# An antibody Fv against a ParE-like toxin

A helix crowded with lysines and arginines poses an awkward chemical problem: the charged tips need water or polar partners, while the long stems and the hydrophobic residues between them suit nonpolar cover. Such a surface, with adjoining strands, formed the site on this ParE-like toxin domain protein from a bacterial type II toxin-antitoxin system. All structures and outcomes here were computed rather than measured, and real binding may differ.

Target sequence: MWEVRGTARVAKNLKKLQRNIREVVNKGFAVLGQSPFKGKTLKGYSGLRSLAITAPGGEYRIVYTLKPEDKVVLVILVGPREGFYEQLKLLLE

Starting Fv: VH: QVQLQQSGAELMKPGASVKISCKATGYDSTNSVIEWVKQRPGHGLEWIGEILPGSGDTNYNEKFKGKATFTADTSSNTAYMQLSSLTSEDSAVYYCARENIMKSSVLDYWGQGTSVTVSS VL: DIKMTQSPSSMYASLGERVTITCKASQDIDVLISWFQQKPGKSPKTLIYRSDILLDGVPSRFSGSGSGQDYSLTISSLEYEDMGIYYCLQAYYNSSTFGSGTKLEIK

Predicted complex (target, then binder):
Amino acid sequence: MWEVRGTARVAKNLKKLQRNIREVVNKGFAVLGQSPFKGKTLKGYSGLRSLAITAPGGEYRIVYTLKPEDKVVLVILVGPREGFYEQLKLLLE
Amino acid sequence: QVQLQQSGAELMKPGASVKISCKATGYDSTNSVIEWVKQRPGHGLEWIGEILPGSGDTNYNEKFKGKATFTADTSSNTAYMQLSSLTSEDSAVYYCARENIMKSSVLDYWGQGTSVTVSS
Amino acid sequence: DIKMTQSPSSMYASLGERVTITCKASQDIDVLISWFQQKPGKSPKTLIYRSDILLDGVPSRFSGSGSGQDYSLTISSLEYEDMGIYYCLQAYYNSSTFGSGTKLEIK
């Protein structure tokens, strides 16, 4: 089992979500703890992966990186599919 | 293992302010939400609000806006609640509790409580 | 704000008896409810979250159920150590509301 952690930005964004949506996103985190490589690699963003999840009101993406030495999944972005790459670009610039 | 240790009992005069601390051991402040709860005798438990210590973001029960102020010091793994303009209605036991925002919504650790007594 | 109506406010029960405590929310809370036990002089202890999931270390005689607006906590066979005050808590959206509590005393 890998430990799943979020950045401060992720924790803040999760706090703003409706609880029913947040619970579905948390199930996605549990999946990554068991299967850290399940997400697709993101071209143009070395070391990042994305997991798609379906929640009430639409699809969300979990962007994360791995820290294999510590068995940690570090989540850096959670957001709706629409506008996903724009959000990722803003985060990383 | 997360443990929450609260500061000791306080005897206060009306009109004063008091600051209660909640120190975590094993505490990942980045992903933790600290909830504050009031318990007066005969009135059960009452949610005051919460703080996300890693960002400093707060959320208050409307009833307690202006009464309670939350802060946190991530370097010492300690969250604080200040109660201002104390009255006898503020005499209670106050608890802190923790939720890991990266997991299912559950208050998995509780502090031991801090008794505040406001003399009349 | 979501109101939580908890009943009964107090009750007496015998050892081995089946005990049920209820909470009704003023709107659908989608099973986002937790149950707590507070023994005299102690902090609250979380028993159940998401309506029916027991925390590790909680005895299997405790169970939760419900959906929508109507939720319950059941103790299948009352033990002496179960005496105390029980609370529900809704955590839907960004605010939380406790039920008023149920004091459980042993005859």
């Amino acid at each position: 089992m890998w430990e799943v952690r979020g950045t401060a930005r992720v924790a803040k964004n999760l706090k703003k979500l409706q609880r029913n949506i947040r619970e579905v996103v948390n199930k996605g985190f549990a999946v990554l703890g068991q299967s850290p490589f399940k997400g697709k690699t993101l071209k143009g963003y070395s070391g990042l992966r994305s997991l798609a999840i379906t929640a009430p009101g639409g699809e969300y993406r979990i962007v994360y990186t791995l820290k294999p030495e510590d068995k940690v999944v570090l989540v850096i972005l959670v957001g709706p599919r629409e506008g996903f790459y724009e959000q990722l670009k803003l985060l990383l610039e | 293992q997360v443990q929450l240790q609260q500061s000791g009992a306080e005897l206060m005069k009306p009109g004063a302010s008091v600051k209660i601390s909640c120190k975590a051991t094993g505490y990942d402040s980045t992903n933790s939400v600290i909830e504050w709860v009031k318990q007066r005798p005969g009135h059960g438990l009452e949610w005051i609000g919460e703080i996300l210590p890693g960002s400093g973001d707060t959320n208050y029960n409307e009833k307690f806006k202006g009464k309670a102020t939350f802060t946190a010091d991530t370097s010492s793994n300690t969250a604080y609640m200040q109660l201002s303009s104390l009255t006898s209605e503020d005499s209670a036991v106050y608890y802190c509790a923790r939720e890991n925002i990266m997991k299912s919504s559950v208050l998995d650790y509780w502090g031991q409580g801090t008794s505040v007594t406001v003399s009349s | 704000d979501i109101k939580m109506t908890q009943s009964p406010s107090s009750m007496y029960a015998s050892l081995g008896e089946r005990v049920t405590i209820t909470c009704k929310a003023s709107q659908d809370i989608d099973v986002l409810i937790s149950w707590f036990q507070q023994k005299p002089g102690k902090s609250p202890k979380t028993l159940i979250y998401r309506s029916d999931i027991l925390l590790d270390g909680v005895p299997s005689r405790f169970s939760g159920s419900g959906s929508g607006q109507d939720y319950s906590l059941t103790i299948s066979s009352l033990e002496y150590e179960d005496m105390g005050i029980y609370y529900c808590l809704q955590a839907y959206y960004n605010s939380s509301t406790f039920g008023s509590g149920t004091k459980l005393e042993i005859k």

Binder residues carry HC or LC, for heavy or light chain, and numbering runs sequentially along each chain.

In the starting model, HC Ile101 lay against target Ala11, Leu14, Lys15 and Arg22, while HC Met102 reached target Arg5, Gly6, Phe29 and Val75. HC Glu50, HC Asp57 and HC Glu99 formed salt bridges with target Lys15, Lys12 and Arg22, respectively. The LC met the target around Arg19 and Glu23.

## The HC loops along the helix

In round 1, as a result of aspartate in place of HC Asn31 and isoleucine in place of HC Leu52, predicted affinity decreased. The aspartate kept asparagine's hydrogen bond to the target Gly6 backbone and added a salt bridge to target Arg5. The isoleucine traded target Lys12 for Lys15, against which HC Glu50 no longer packed. The new charge pair was evidently not enough to carry both mutations.

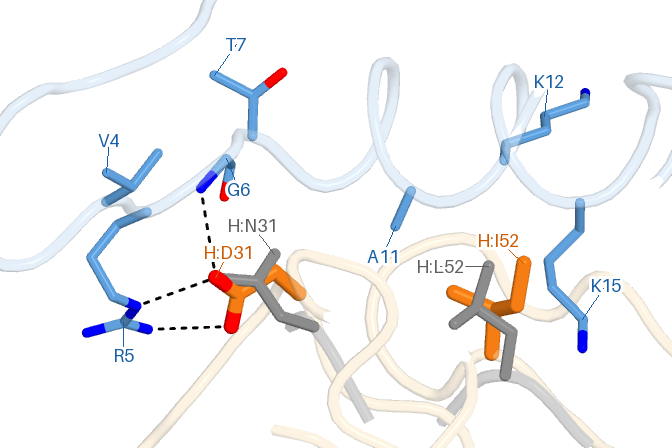
Aspartate in place of HC Asn31 and isoleucine in place of HC Leu52 near target Arg5, Gly6, Lys12 and Lys15, with old side chains gray, new ones orange and target residues blue. Here and below, any dashes link polar atoms that lie close in one sampled model; the discussion ignores those that don't recur across predictions.

Under round 2's tyrosines in place of HC Lys103 and LC Arg50, modelled affinity went down sharply. The lysine's backbone had hydrogen-bonded to target Asn26, and the arginine had paired with target Glu23, despite the like charge of target Lys27 nearby. The variant could not be placed reliably. Tyrosine cannot form that salt bridge, a plausible cost, though either mutation could have been responsible.

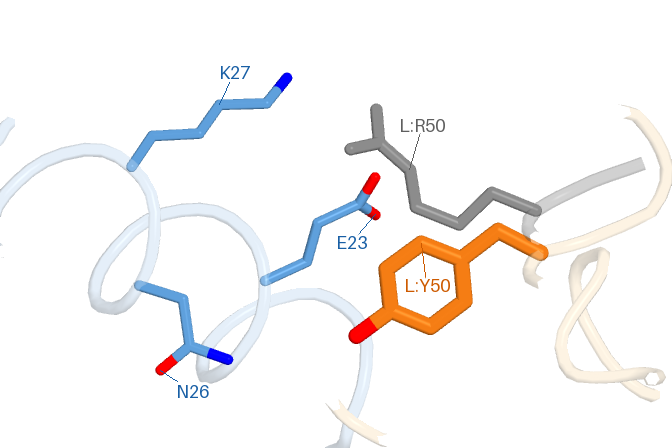
Tyrosine in place of LC Arg50, with target Glu23, Asn26 and Lys27.

The round 3 variant, with tyrosine in place of HC Val33, was predicted to bind far less avidly than the running best. Valine had only grazed target Lys15, whereas the ring rested against it. LC Arg50 gained packing with target Glu23, but HC Glu50 lost its packing with target Lys15, as did HC Met102 with target Arg5. The ring was probably bulky enough to disturb its neighbours.

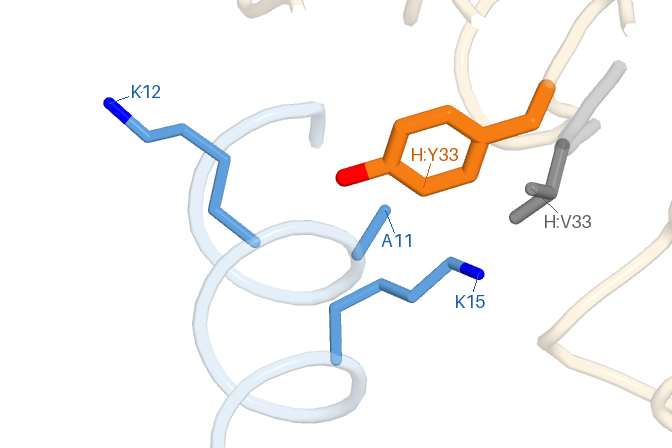
Tyrosine in place of HC Val33, with target Ala11, Lys12 and Lys15.

In round 4, as a result of isoleucine in place of HC Leu52 alone, computed affinity decreased. The side chain again kept target Ala11 and shifted from Lys12 to Lys15. HC Asp57 lost its salt bridge to target Lys12, although LC Tyr92 gained a hydrogen bond to target Asn20. Because the two side chains are isomers, shape seemed to matter: isoleucine branches closer to the backbone.

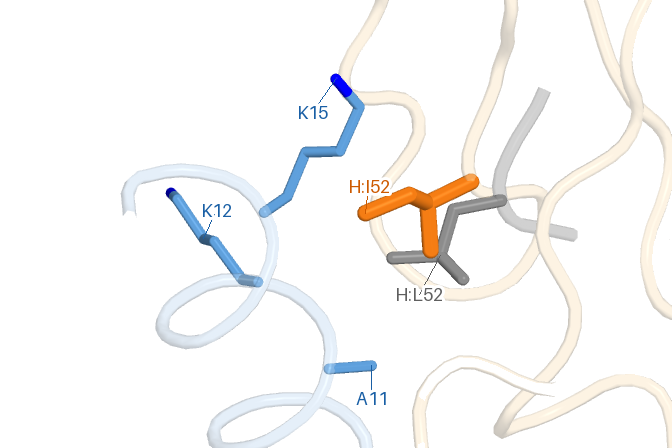
Isoleucine in place of HC Leu52, with target Ala11, Lys12 and Lys15.

## CDR-H3 and its neighbours

Under alanine in place of HC Val33 and valine in place of LC Ala91, in round 5, predicted affinity held steady. The alanine fell short of the target, and LC Val91 kept the hydrogen bond to target Arg19, which used the binder's backbone. HC Glu99 gained a salt bridge to target Lys15, perhaps offsetting packing lost at target Ala11, Lys15 and Arg22. The starting design remained the running best.

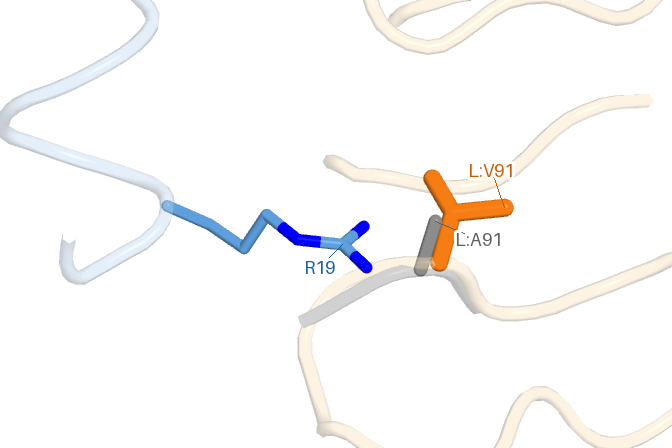
Valine in place of LC Ala91, beside target Arg19.

Round 6's variant, with valine in place of HC Thr30 and arginine in place of HC Ile101, was expected to bind much less avidly than the running best. The threonine had rested on target Ala8, and the isoleucine had sat between target Ala11, Leu14, Lys15 and Arg22. No dependable binding geometry emerged. A positive charge in that greasy, basic-rimmed patch was the likelier culprit, but was never tested alone.

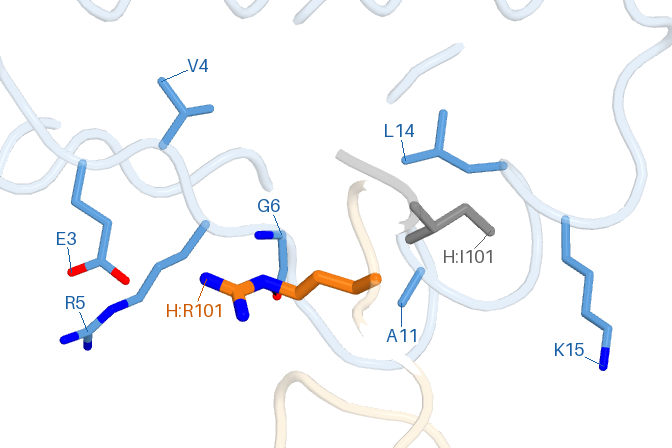
Arginine in place of HC Ile101, with target Ala11, Leu14, Lys15 and the stretch from Glu3 to Gly6.

In round 7, as a result of phenylalanine in place of HC Val33 and lysine in place of HC Ser104, modelled affinity decreased steeply. The valine had skimmed target Lys15 and the serine had hydrogen-bonded to target Glu23; their replacements' contacts were too uncertain to read. The ring may have crowded the site, as suspected for tyrosine, though the lysine could also have contributed.

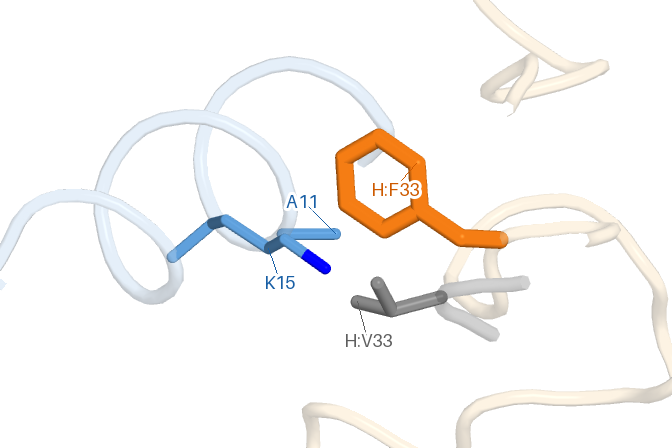
Phenylalanine in place of HC Val33, with target Ala11 and Lys15.

Under round 8's aspartate in place of HC Glu99 and lysine in place of HC Met102, computed affinity went far down. The glutamate had paired with target Arg22, and the methionine had nestled against target Arg5, Gly6, Phe29 and Val75. The model found no convincing arrangement. Burying lysine's charge against phenylalanine and valine should be expensive, although this round could not separate the mutations.

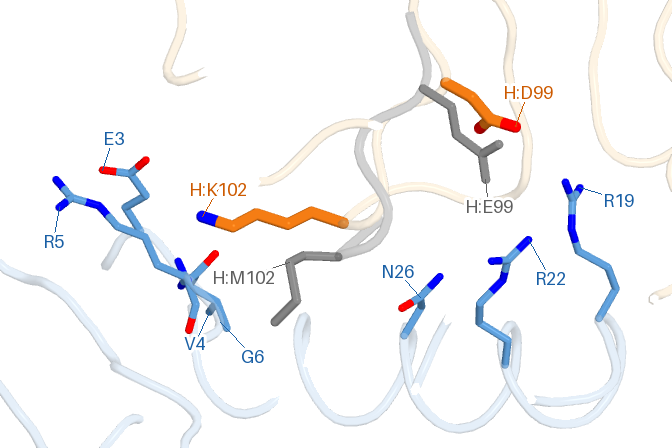
Lysine in place of HC Met102 and aspartate in place of HC Glu99, overlaid on the earlier design's pose near target Arg5, Gly6, Arg19 and Arg22.

## CDR-L1 and the lysine patch

The round 9 variant, with glycine in place of LC Asp30 and leucine in place of LC Ile33, was predicted to bind more avidly than the running best. The aspartate had only brushed target Asn20, and neither the isoleucine nor the new residues touched the target consistently. Elsewhere, HC Ser104 took over from the HC Lys103 backbone in bonding to target Asn26, and LC Tyr92 settled against target Arg19. Direct contacts did not explain the gain, which may have come from loop adjustment. Both mutations were carried forward.

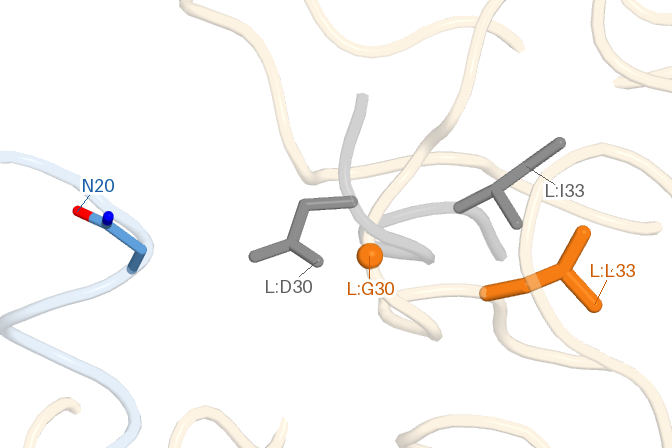
Glycine in place of LC Asp30 and leucine in place of LC Ile33, with target Asn20.

In round 10, as a result of phenylalanine in place of HC Leu52, expected affinity decreased greatly. Leucine had fitted against target Ala11 and Lys12, whereas the variant had no trustworthy placement. Taken with the isoleucine result, this suggested a spot selective for both size and shape.

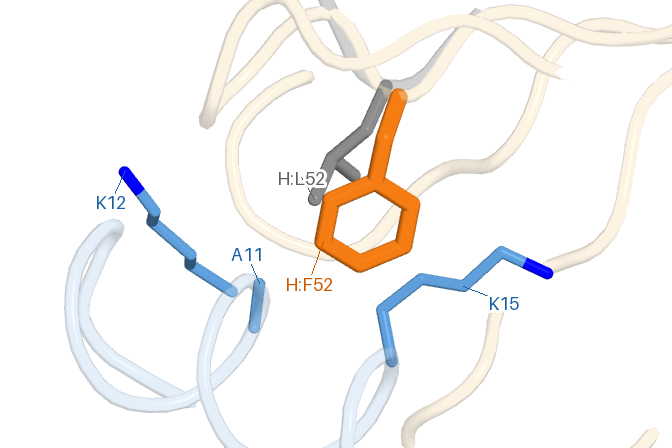
Phenylalanine in place of HC Leu52, overlaid on the earlier design's pose with target Ala11, Lys12 and Lys15.

Under threonine in place of HC Ser55, in round 11, predicted affinity went down. Both residues lay against target Lys12, and threonine retains the hydroxyl while adding a methyl group. The contacts offered no explanation for the loss.

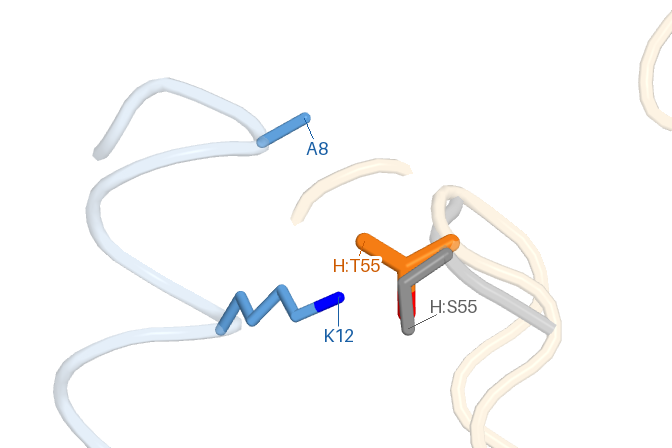
Threonine in place of HC Ser55, with target Ala8 and Lys12.

Round 12's variant, with leucine in place of HC Val33, was expected to bind more avidly than the running best. Leucine packed against target Lys15, which valine had scarcely reached. HC Glu50 gained a salt bridge to target Arg19, LC Arg50 met target Lys27, and LC Tyr92 moved from target Arg19 to Asn20, while HC Leu52 let go of target Lys12. Leucine apparently supplied reach without an aromatic ring's rigid bulk, and it was kept.

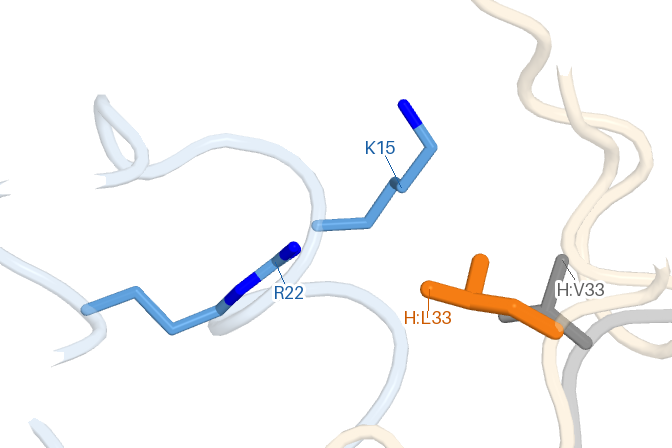
Leucine in place of HC Val33, with target Lys15 and Arg22.

## The LC loops beside CDR-H3

In round 13, with methionine in place of LC Leu32, modelled affinity held. Both side chains leaned on target Glu23, so either of these similarly sized nonpolar groups seemed adequate. The leucine stayed.

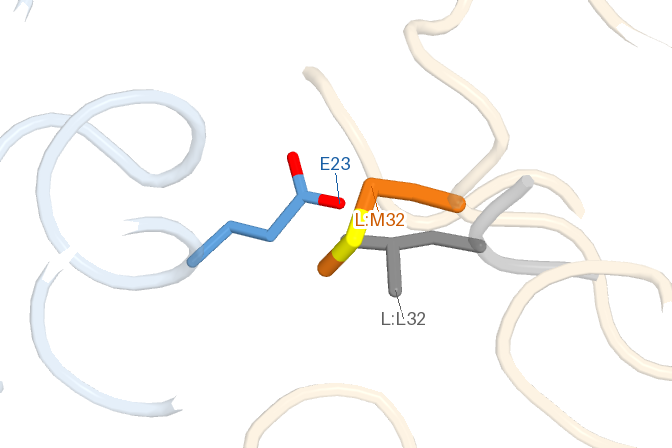
Methionine in place of LC Leu32, beside target Glu23.

Under round 14's valine in place of HC Ile101 and tryptophan in place of LC Tyr92, computed affinity went down. Valine, a carbon shorter, kept target Ala11, Leu14 and Arg22 and bonded through its backbone to Asn26, but lost Lys15. Tryptophan preserved the packing on target Asn20 and added a bond between their backbones. Target Arg19 gained salt bridges to HC Glu35 and HC Glu99 but lost a hydrogen bond from LC Ser96. Thinner central packing may have outweighed the polar gains, though neither mutation was isolated.

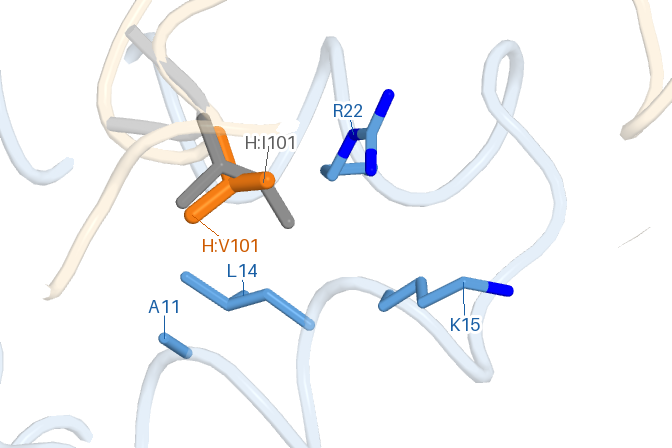
Valine in place of HC Ile101, with target Ala11, Leu14, Lys15 and Arg22.

The round 15 variant, with aspartates in place of HC Glu99 and LC Asn94, was predicted to bind more avidly than the running best. The shorter HC Asp99 gave up the salt bridge to target Arg22, and LC Asp94 merely skimmed target Arg19, where asparagine had skimmed Gln18 and Arg19. These contacts did not account for the gain, though extra negative charge near a basic surface might have helped. Both were retained, and the tolerance of HC Asp99 here pointed toward HC Lys102 as round 8's problem.

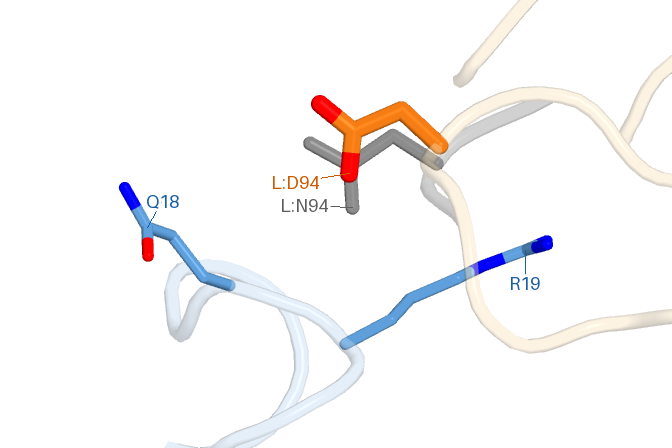
Aspartate in place of LC Asn94, with target Gln18 and Arg19.

## Around CDR-H1 and CDR-H2

In round 16, as a result of alanine in place of HC Thr30 and asparagine in place of LC Asp94, expected affinity decreased. Alanine lost threonine's contact with target Ala8 and only grazed Gly6 and Ala11. The restored asparagine, like the aspartate, hardly reached target Arg19. Lost packing, lost charge or both could have been responsible.

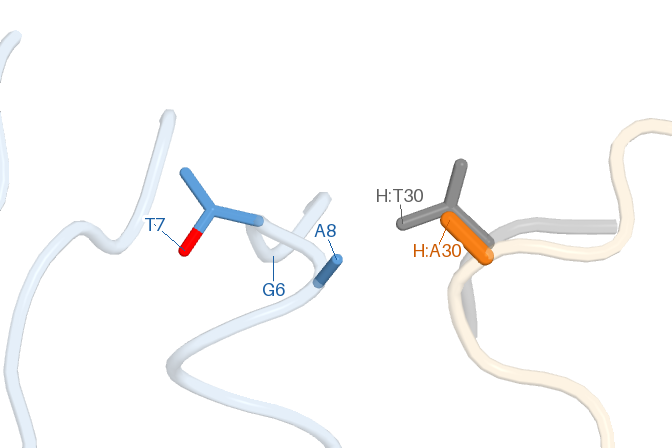
Alanine in place of HC Thr30, with target Gly6, Thr7 and Ala8.

Under tyrosines in place of HC Asn31 and LC Leu32, in round 17, predicted affinity went down sharply. The asparagine had lain against target Gly6 and bonded to its backbone, and the leucine had covered target Glu23. The variant's position on the target was uncertain. One or both of these close approaches may have lacked room for a ring.

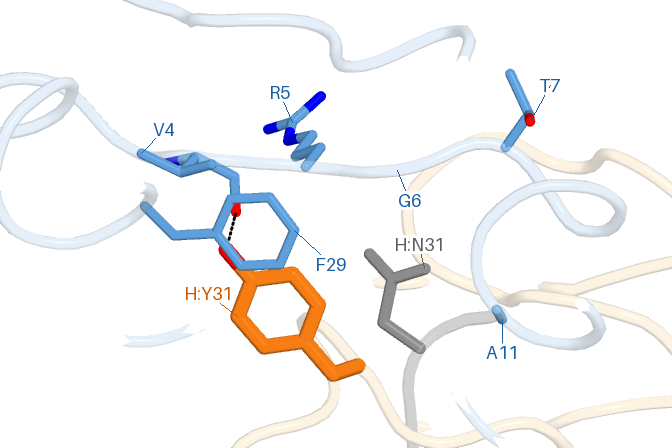
Tyrosine in place of HC Asn31, with target Arg5, Gly6, Ala11 and Phe29.

Round 18's variant, with leucine in place of HC Glu50 and arginine in place of HC Ser55, was expected to bind far less avidly than the running best. The glutamate had bridged target Lys15 and Arg19, and the serine had touched target Lys12. No reliable complex emerged. Removing an acid and adding a base plausibly both worked against so positive a surface.

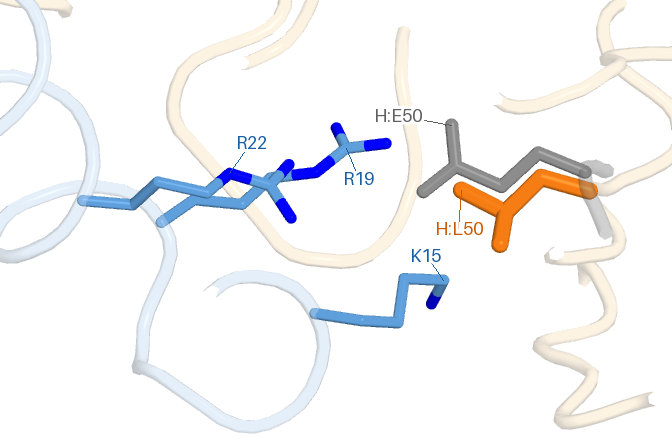
Leucine in place of HC Glu50, overlaid on the earlier design's pose with target Lys15, Arg19 and Arg22.

## The interface as a whole

The overall best came from round 15 and carried HC Leu33, HC Asp99, LC Gly30, LC Leu33 and LC Asp94. It was predicted to bind far better than the starting design, with a confidently modelled interface.

Final Fv: VH: QVQLQQSGAELMKPGASVKISCKATGYDSTNSLIEWVKQRPGHGLEWIGEILPGSGDTNYNEKFKGKATFTADTSSNTAYMQLSSLTSEDSAVYYCARDNIMKSSVLDYWGQGTSVTVSS VL: DIKMTQSPSSMYASLGERVTITCKASQDIGVLLSWFQQKPGKSPKTLIYRSDILLDGVPSRFSGSGSGQDYSLTISSLEYEDMGIYYCLQAYYDSSTFGSGTKLEIK

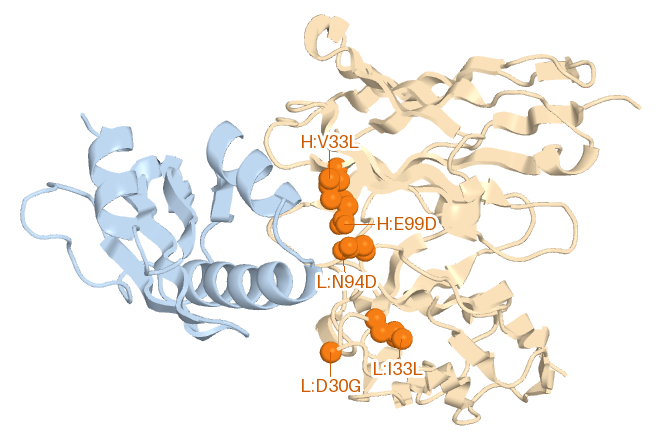
The whole final complex, with the target pale blue, the binder pale orange and side chains that differ from the start as orange spheres.

The predictions favored a nonpolar centre: HC Ile101 against target Ala11, Leu14, Lys15 and Arg22, HC Met102 against target Phe29 and Val75, and HC Leu33 and HC Leu52 beside target Lys15. Around it they favored complementary charges, with HC Glu50 facing target Lys15 and Arg19, HC Asp57 facing target Lys16, and LC Arg50 facing target Glu23. Small polar residues suited the rim, namely HC Thr30, HC Asn31 and HC Ser55, while CDR-L3 supplied hydrogen bonds to target Arg19 and LC position 32 accepted leucine or methionine.

They disfavored aromatic rings at HC positions 33 and 52, and branching next to the backbone at HC positions 52 and 55. On the weaker evidence of paired mutations, they also argued against positive charge at HC positions 101 and 102, and against giving up the salt bridges of HC Glu50 or LC Arg50.